# Side-chain substitutions in a minibinder for a DUF2267 protein

Our target was a DUF2267 domain-containing protein from Actinomycetes: MSTTTKASAIDHATQVAHSWVNEVARQFDTGDREFAYGVLRAWLHVFRDRLTVEAAAHFAAQLPDLIRGVFYAGWDPSAVPIKYDAEGFAVRLAHDATLDKRDVGKASAAVTNAVTHFLPASHLDKAMGHLPPDVRALLRP

We began with this 86-residue minibinder: MVYSDETLAKQTLGIIAKLYILALKEGDEESARRFLRLAFRLDDGEDFREILKELRREYYSKFRDSPDLSRRDAEFIEKIFDRVLN

The predicted pose of the binder on its target:
């Protein structure tokens, strides 16, 4: 009984993570799920590292389990926030996602749109309220 | 630098997610499911130290030498193991 419940919950968590990657892929207009995952992961990490520890934790609490795990992978709270501007954000995103710099705006928009597809936009807007206007513009063009 | 228990629990979830992804890339669905069960135990309030002990066993037995594990990720994972368990 309880084992069956845990197995069902595991299948659901996997399905939710899959749906997030698929939505990023759709928003980026690609069929390449491995690439879409890489973009999502990089965006989460660059976004995370721009936030204070408290702001990062508040945002992450809203994420499904596997996505929240990806968000926290490699997190060093003693080194954050790294107060890069929009250009610094874009450079880091391109590097971490192995993107052409010309695609950074598309990638950022794709992830933002995917996040607000699953979560109320107000949750992302709260986290972005901690960011300077140029970074906010990159995330929500 | 001293991390709080709350921070270490979050970093533990990060390790779980990384190992889950590696298991999937290697086609090891059984290990991937075990890592997800660990994530749920952590979310249910189990002591992250016990979760890390299980992760360390899995990590060193199979995943440490994975070609998909970056040096940066390995250093992060091992740093947390050493800080919490040694």
């Amino acid at each position: 009984m309880s084992t069956t419940t845990k197995a069902s919950a595991i299948d659901h968590a996997t399905q939710v993570a899959h749906s997030w990657v698929n939505e990023v892929a759709r928003q980026f207009d690609t069929g390449d799920r491995e690439f879409a995952y890489g973009v999502l992961r990089a965006w989460l990490h660059v976004f995370r590292d721009r936030l204070t520890v408290e702001a990062a934790a508040h945002f992450a609490a809203q994420l499904p389990d596997l996505i929240r795990g990806v968000f926290y992978a490699g997190w060093d709270p003693s080194a954050v926030p790294i107060k890069y501007d929009a250009e610094g954000f874009a450079v880091r995103l391109a590097h971490d996602a192995t993107l052409d710099k010309r695609d950074v705006g598309k990638a950022s928009a794709a992830v933002t749109n995917a996040v607000t597809h699953f979560l109320p936009a107000s949750h992302l807007d709260k986290a972005m309220g901690h960011l300077p206007p140029d970074v906010r513009a990159l995330l929500r063009p | 630098m001293v991390y709080s228990d709350e921070t270490l629990a979050k970093q533990t979830l990060g390790i779980i997610a990384k190992l889950y992804i590696l298991a999937l890339k290697e086609g090891d669905e059984e290990s991937a499911r075990r890592f997800l069960r660990l994530a749920f135990r952590l979310d249910d309030g189990e002591d992250f130290r016990e979760i890390l002990k299980e992760l360390r066993r899995e990590y060193y037995s199979k995943f440490r030498d994975s070609p998909d594990l970056s040096r940066r990720d390995a250093e992060f994972i091992e740093k947390i193991f050493d800080r919490v368990l040694n």

The site was largely helical, taking in target residues around I10 and T14, along with Y37 and the stretch from D65 to S78, which included a loop at A73 to D76. The binder's first helix lay across target L66, G69 and V70, its second covered target I10, and its N-terminus and fourth helix approached the loop.

Every structure and binding outcome here came from computation, not experiment. Each candidate carried a substitution in the binder and was compared with the parent sequence, meaning the best design up to that point.

## I21L

Under I21L, predicted binding was far worse. I21, in the binder's first helix, had rested against target Y37, but with leucine the binder could not be placed reliably. The two side chains differ only in where they branch, so shape probably mattered beyond hydrophobicity. We kept the starting sequence.

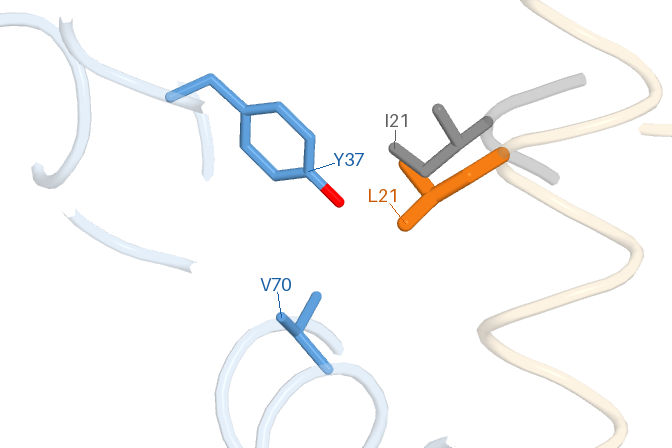
I21L is shown with the old side chain in gray, the new one in orange, and target Y37 and V70 in blue. Here and below, any dashes link polar atoms that lie close in one sampled model; only those that persist from model to model count as bonds in the text.

## L24F

For L24F, the computation gave tighter binding. One turn farther along the helix, L24 had made no steady contact with the target, whereas phenylalanine reached target H18. A broad aromatic ring suits the flat face of a histidine, which may explain the gain. L24F entered the parent sequence.

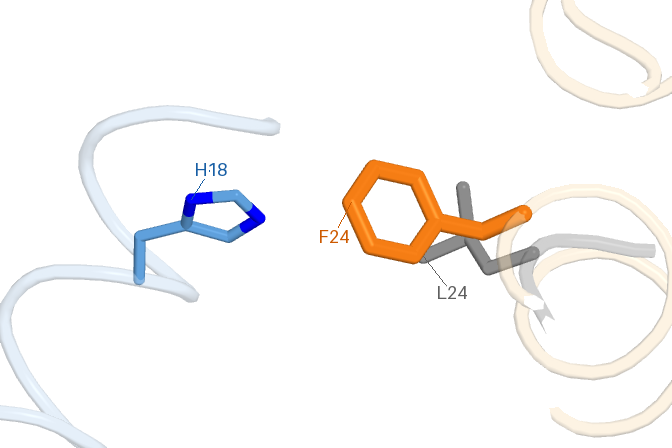
L24F is shown beside target H18.

## L13P

L13P made a far worse predicted binder. The leucine had lain against target R68 and G69, and the proline candidate had no trustworthy bound arrangement. Proline lacks a backbone amide hydrogen, so it plausibly disturbed the first helix as well as removing leucine's packing.

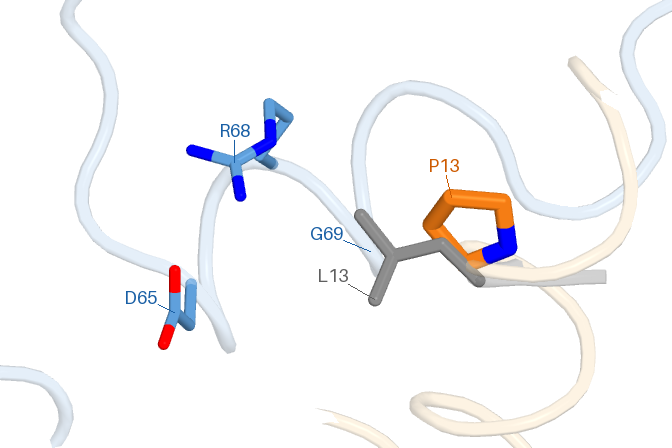
L13P is laid onto the parent's pose, with target D65, R68 and G69.

## Q11I

With Q11I, modelled binding was much poorer. Q11, in the first helix, had hydrogen-bonded to the backbone of target W75. Isoleucine left no dependable complex to inspect. Its branch close to the backbone may have fitted badly here, but this candidate could not separate a shape problem from the loss of the bond.

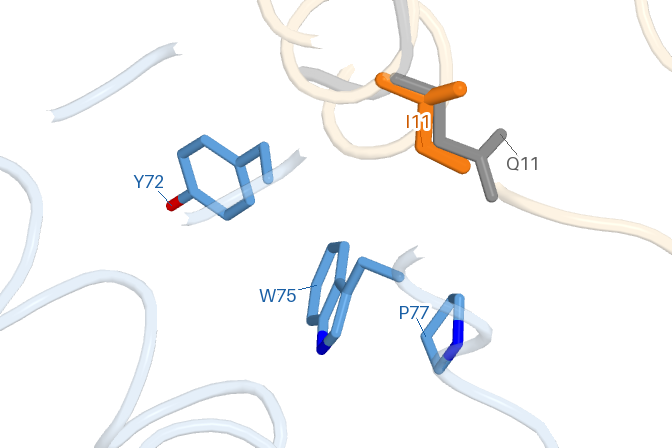
Q11I is laid onto the parent's pose, with target Y72, W75 and P77.

## Y20M

The computed result for Y20M was much weaker binding. In the parent sequence, this first-helix tyrosine packed against target L66. With methionine, the binder's placement became uncertain, suggesting that a flexible chain could not stand in for a rigid ring.

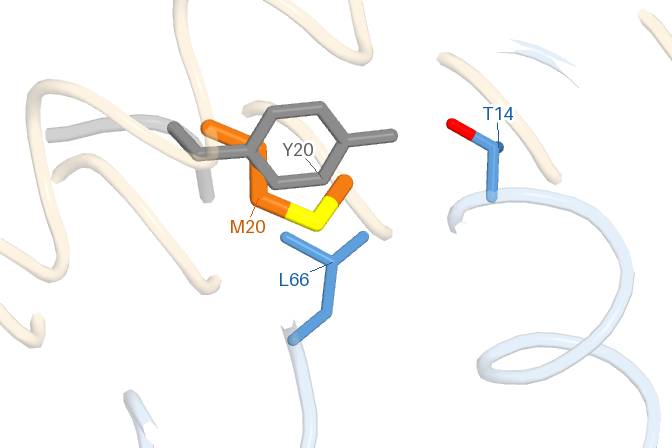
Y20M is shown with target T14 and L66.

## Y20F

Y20F gave a worse predicted binder. Phenylalanine preserved the contact with target L66, but binder A17 lost its packing against target V70. Only a hydroxyl had been removed. Since Y20 had hydrogen-bonded to target T14 in the starting model, that group may have helped seat the helix, although the bond was not evident in the immediate parent.

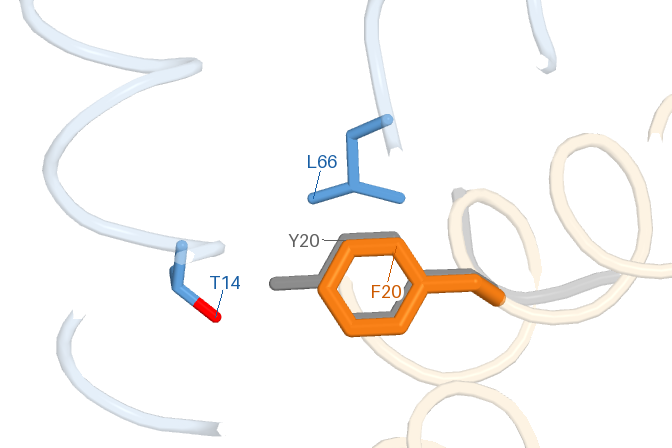
Y20F is shown with target T14 and L66.

## A17G

Under A17G, binding was predicted to be far worse. Alanine's methyl group had sat against target G69 and V70, while glycine only grazed G69. Because that target glycine has no side chain, the first helix could approach closely, and a methyl apparently filled the remaining space. Glycine may also have loosened the binder's helix.

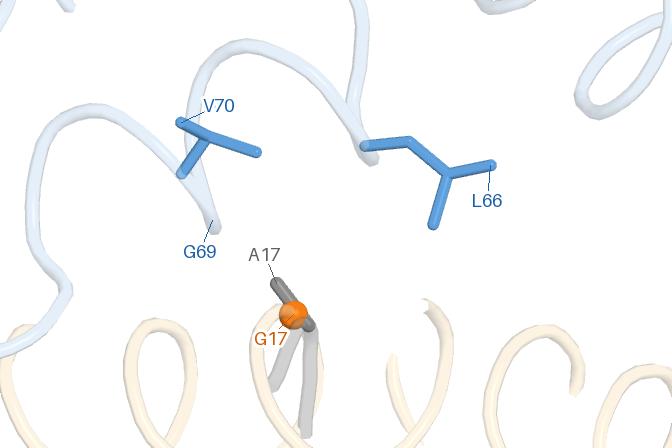
A17G is shown with target L66, G69 and V70.

## L13T

For L13T, computed binding was much weaker. Leucine had covered target R68 and G69, but threonine scarcely reached G69. Binder A17 also came away from target V70, and binder R33 lost its salt bridge to target D11. A shorter, more polar residue seemed to unsettle the interface well beyond its own position.

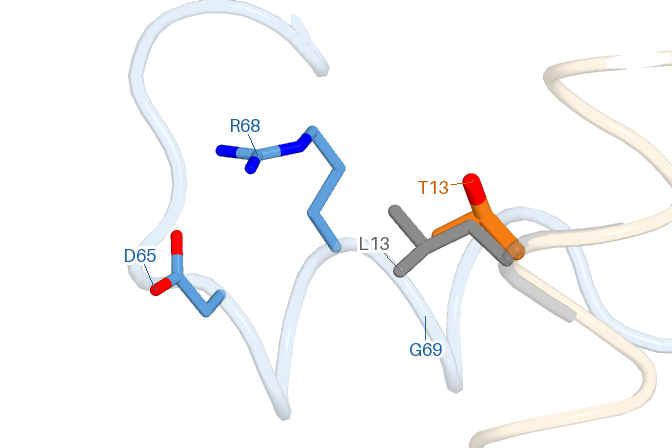
L13T is shown with target D65, R68 and G69.

## F76W

F76W produced a better predicted binder. From the fourth helix, phenylalanine had touched G74 in the target's loop. Tryptophan kept that contact, extended over target A73 and hydrogen-bonded to the backbone of target W75. Its larger ring and NH donor probably suited a loop with small side chains and accessible backbone. F76W joined L24F in the parent sequence.

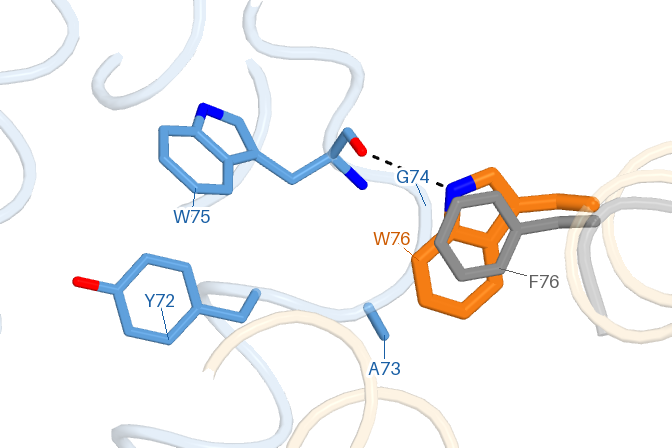
F76W is shown with target Y72, A73, G74 and W75.

## Y3L

With Y3L, predicted binding fell sharply. In the binder's N-terminal loop, Y3 had hydrogen-bonded to target D76 and leaned on target P77 and S78. Leucine made no lasting contact, and the binder shifted on the target. The tyrosine therefore appeared to anchor this end of the interface.

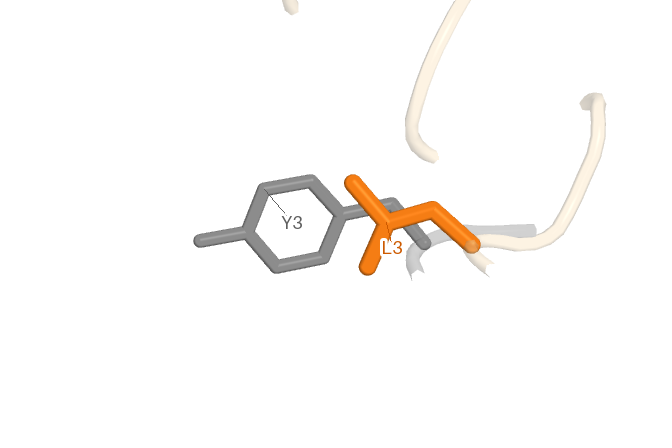
Y3L is shown with the parent laid onto the new pose and no target residue near enough to draw.

## Q11E

The computation for Q11E gave far weaker binding. Glutamine's hydrogen bond to the backbone of target W75 gave way to a complex with no reliable arrangement. Glutamate has nearly the same shape, so charge was the likely problem: a carboxylate is costly to bury near backbone carbonyls and target D76.

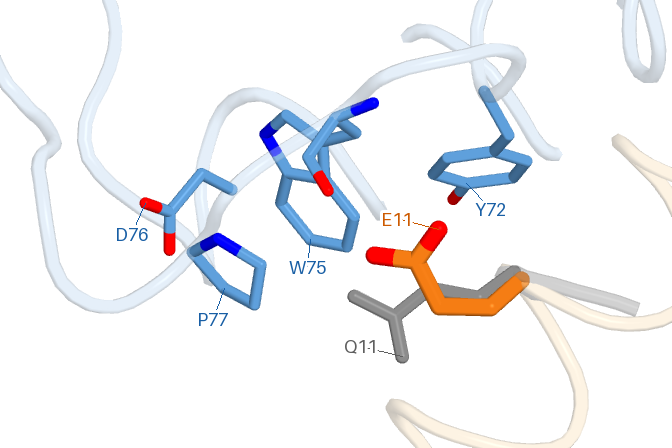
Q11E is shown with target Y72, W75, D76 and P77.

## Q11L

Q11L made a better predicted binder. Leucine exchanged the backbone hydrogen bond for packing against target W75 and P77, and binder M1 regained a contact with target S78 seen at the start. So the bond was dispensable when a suitable nonpolar group replaced it.

Why had isoleucine behaved differently? Leucine branches farther from the backbone and sits more readily in a helix, which may be the answer, though isoleucine had been tried before F76W was present. The parent sequence now carried Q11L/L24F/F76W.

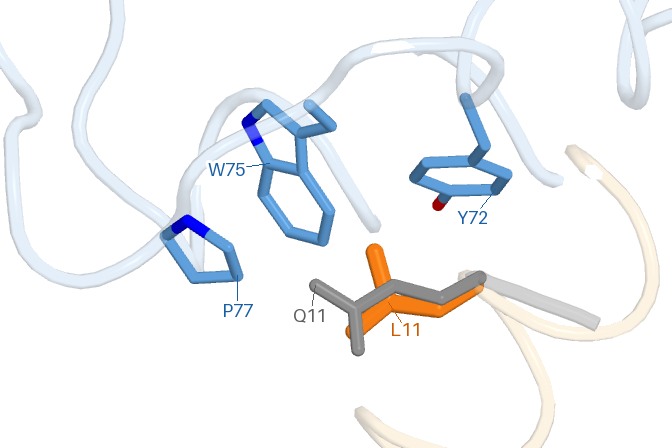
Q11L is shown with target Y72, W75 and P77.

## W76Q

Under W76Q, modelled binding was worse. Glutamine hydrogen-bonded to the backbone of target G74 and W75 and still touched G74, but it lacked tryptophan's packing on target A73. Added hydrogen bonding apparently could not make up for the broad ring, and tryptophan stayed.

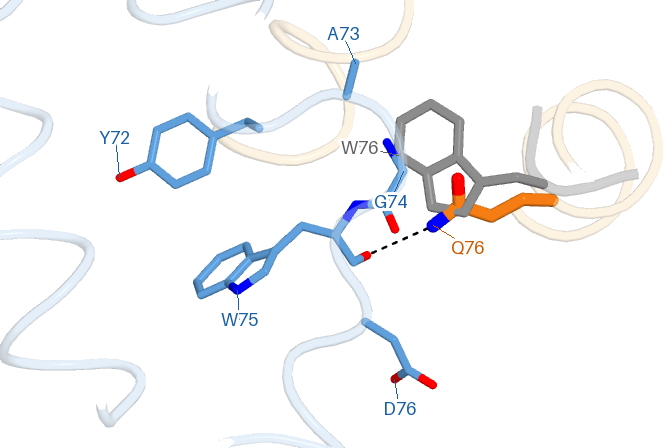
W76Q is shown with target Y72 through D76.

## D43Q

For D43Q, computed binding was essentially unaltered. In the second helix, D43 had formed a salt bridge with target R68 while sitting near the like charge of target D65. Glutamine merely brushed D65. Losing an attraction and a repulsion together may have cancelled out, and the parent sequence kept D43.

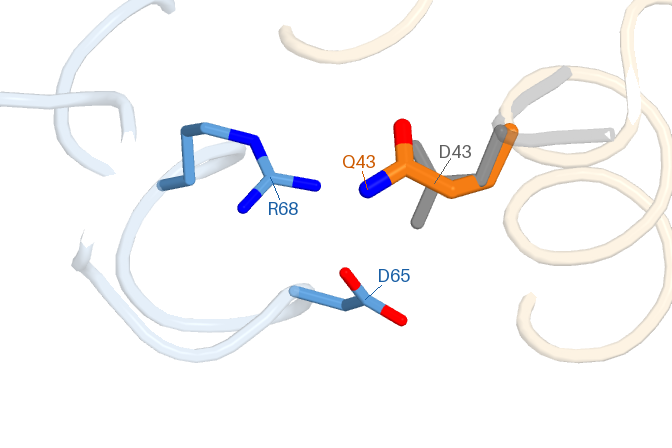
D43Q is shown with target D65 and R68.

## L13V

L13V yielded a worse predicted binder. Valine only skimmed target R68 and G69, where leucine had packed. It is nonpolar but shares threonine's short, branched shape, so the position seemed to need leucine's reach, and perhaps its preference for helices.

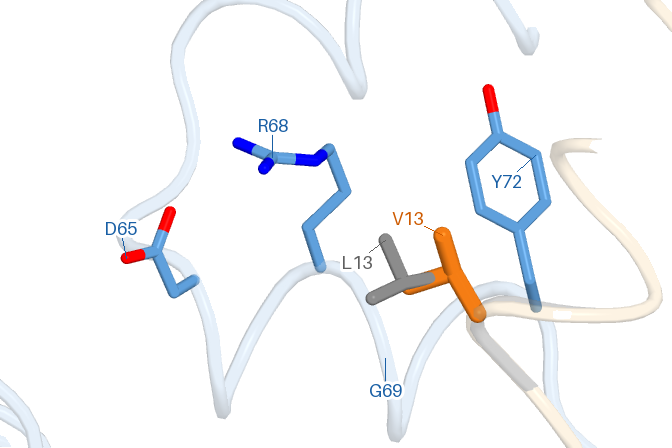
L13V is shown with target D65, R68, G69 and Y72.

## A17Y

With A17Y, binding was expected to be far worse. Alanine had fitted closely against target G69 and V70, and the tyrosine candidate found no convincing placement. The ring was probably too large for the gap. Taken with glycine, this suggested a narrow size tolerance.

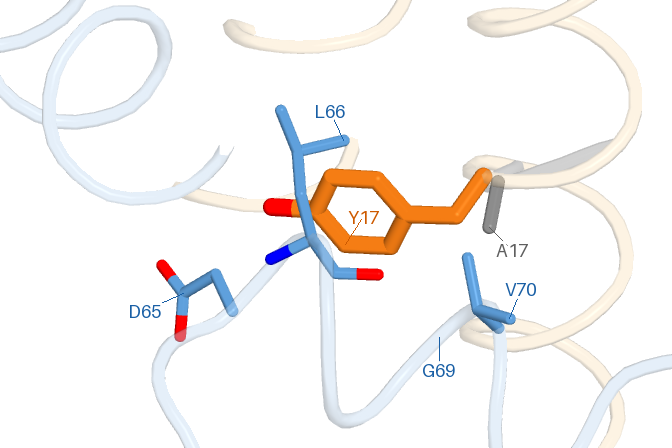
A17Y is laid onto the parent's pose, with target D65, L66, G69 and V70.

## Y20Q

The computed outcome for Y20Q was much weaker binding. In this parent sequence, Y20 hydrogen-bonded to target T14 and packed against target L66, while glutamine hardly met L66. Binder A17, I21 and F24 also lost their respective contacts with target V70, Y37 and H18. As with methionine, removing the ring seemed to unseat the first helix.

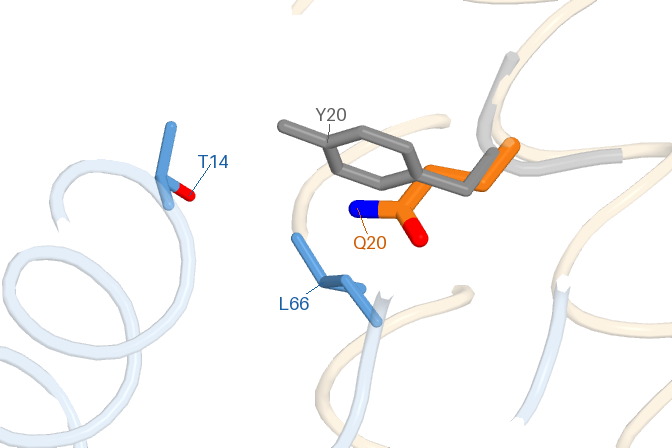
Y20Q is shown with target T14 and L66.

## G14A

G14A gave a worse predicted binder. This first-helix glycine had lightly touched target G69, Y72 and A73. Alanine packed against Y72, but binder Y3, K10 and A17 lost their respective contacts with target S78, W75 and V70. The added methyl may have acted as a wedge, so we kept glycine.

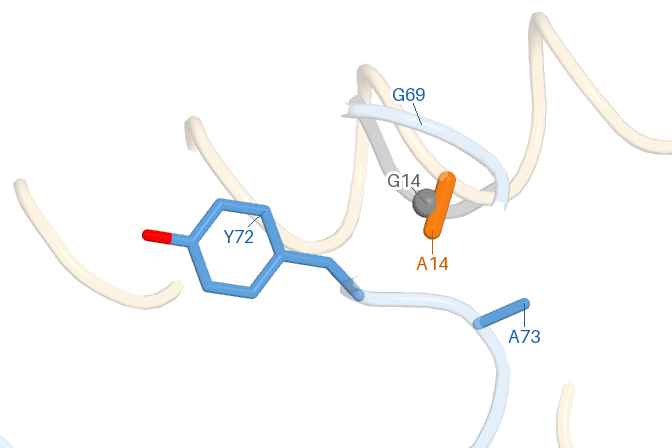
G14A is shown with target G69, Y72 and A73.

## Q11L/L24F/F76W

The best design overall carried Q11L/L24F/F76W. It was predicted to bind far better than the start, with a confidently modelled interface.

Its sequence was: MVYSDETLAKLTLGIIAKLYILAFKEGDEESARRFLRLAFRLDDGEDFREILKELRREYYSKFRDSPDLSRRDAEWIEKIFDRVLN

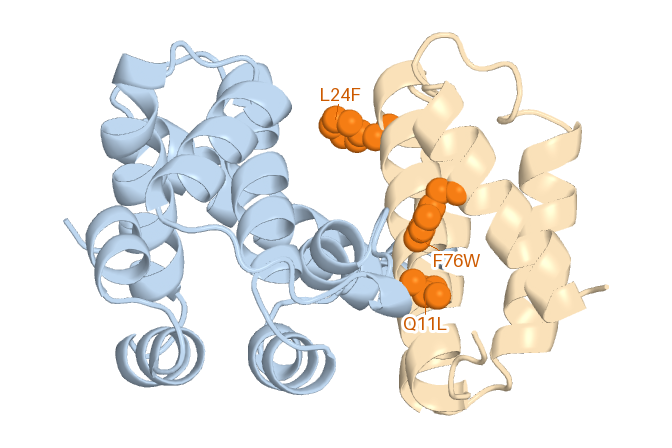
The whole final complex is shown with the target in pale blue, the binder in pale orange and the Q11L/L24F/F76W side chains as orange spheres.

So what did this target want? The predictions favored a closely seated first helix, with binder G14 and A17 keeping the surface low over target G69 and L13 reaching toward target R68. Farther along, they favored tyrosine at binder position 20 against target T14 and L66, isoleucine at 21 against target Y37, and phenylalanine at 24 against target H18.

Around the target's loop, they favored leucine at binder position 11 and aromatic residues able to hydrogen-bond, tyrosine at 3 and tryptophan at 76. In the second helix, binder R33, L36, R37 and F40 covered target I10, but they were never varied, so their preferences remained unknown. Binder position 43 tolerated a neutral amide.

The predictions disfavored proline or short branched residues at binder position 13, glutamate or isoleucine at 11, and leucine at 21. They also went against added bulk at 14 or 17, removal of the methyl at 17, and loss of the ring at 3, 20 or 76.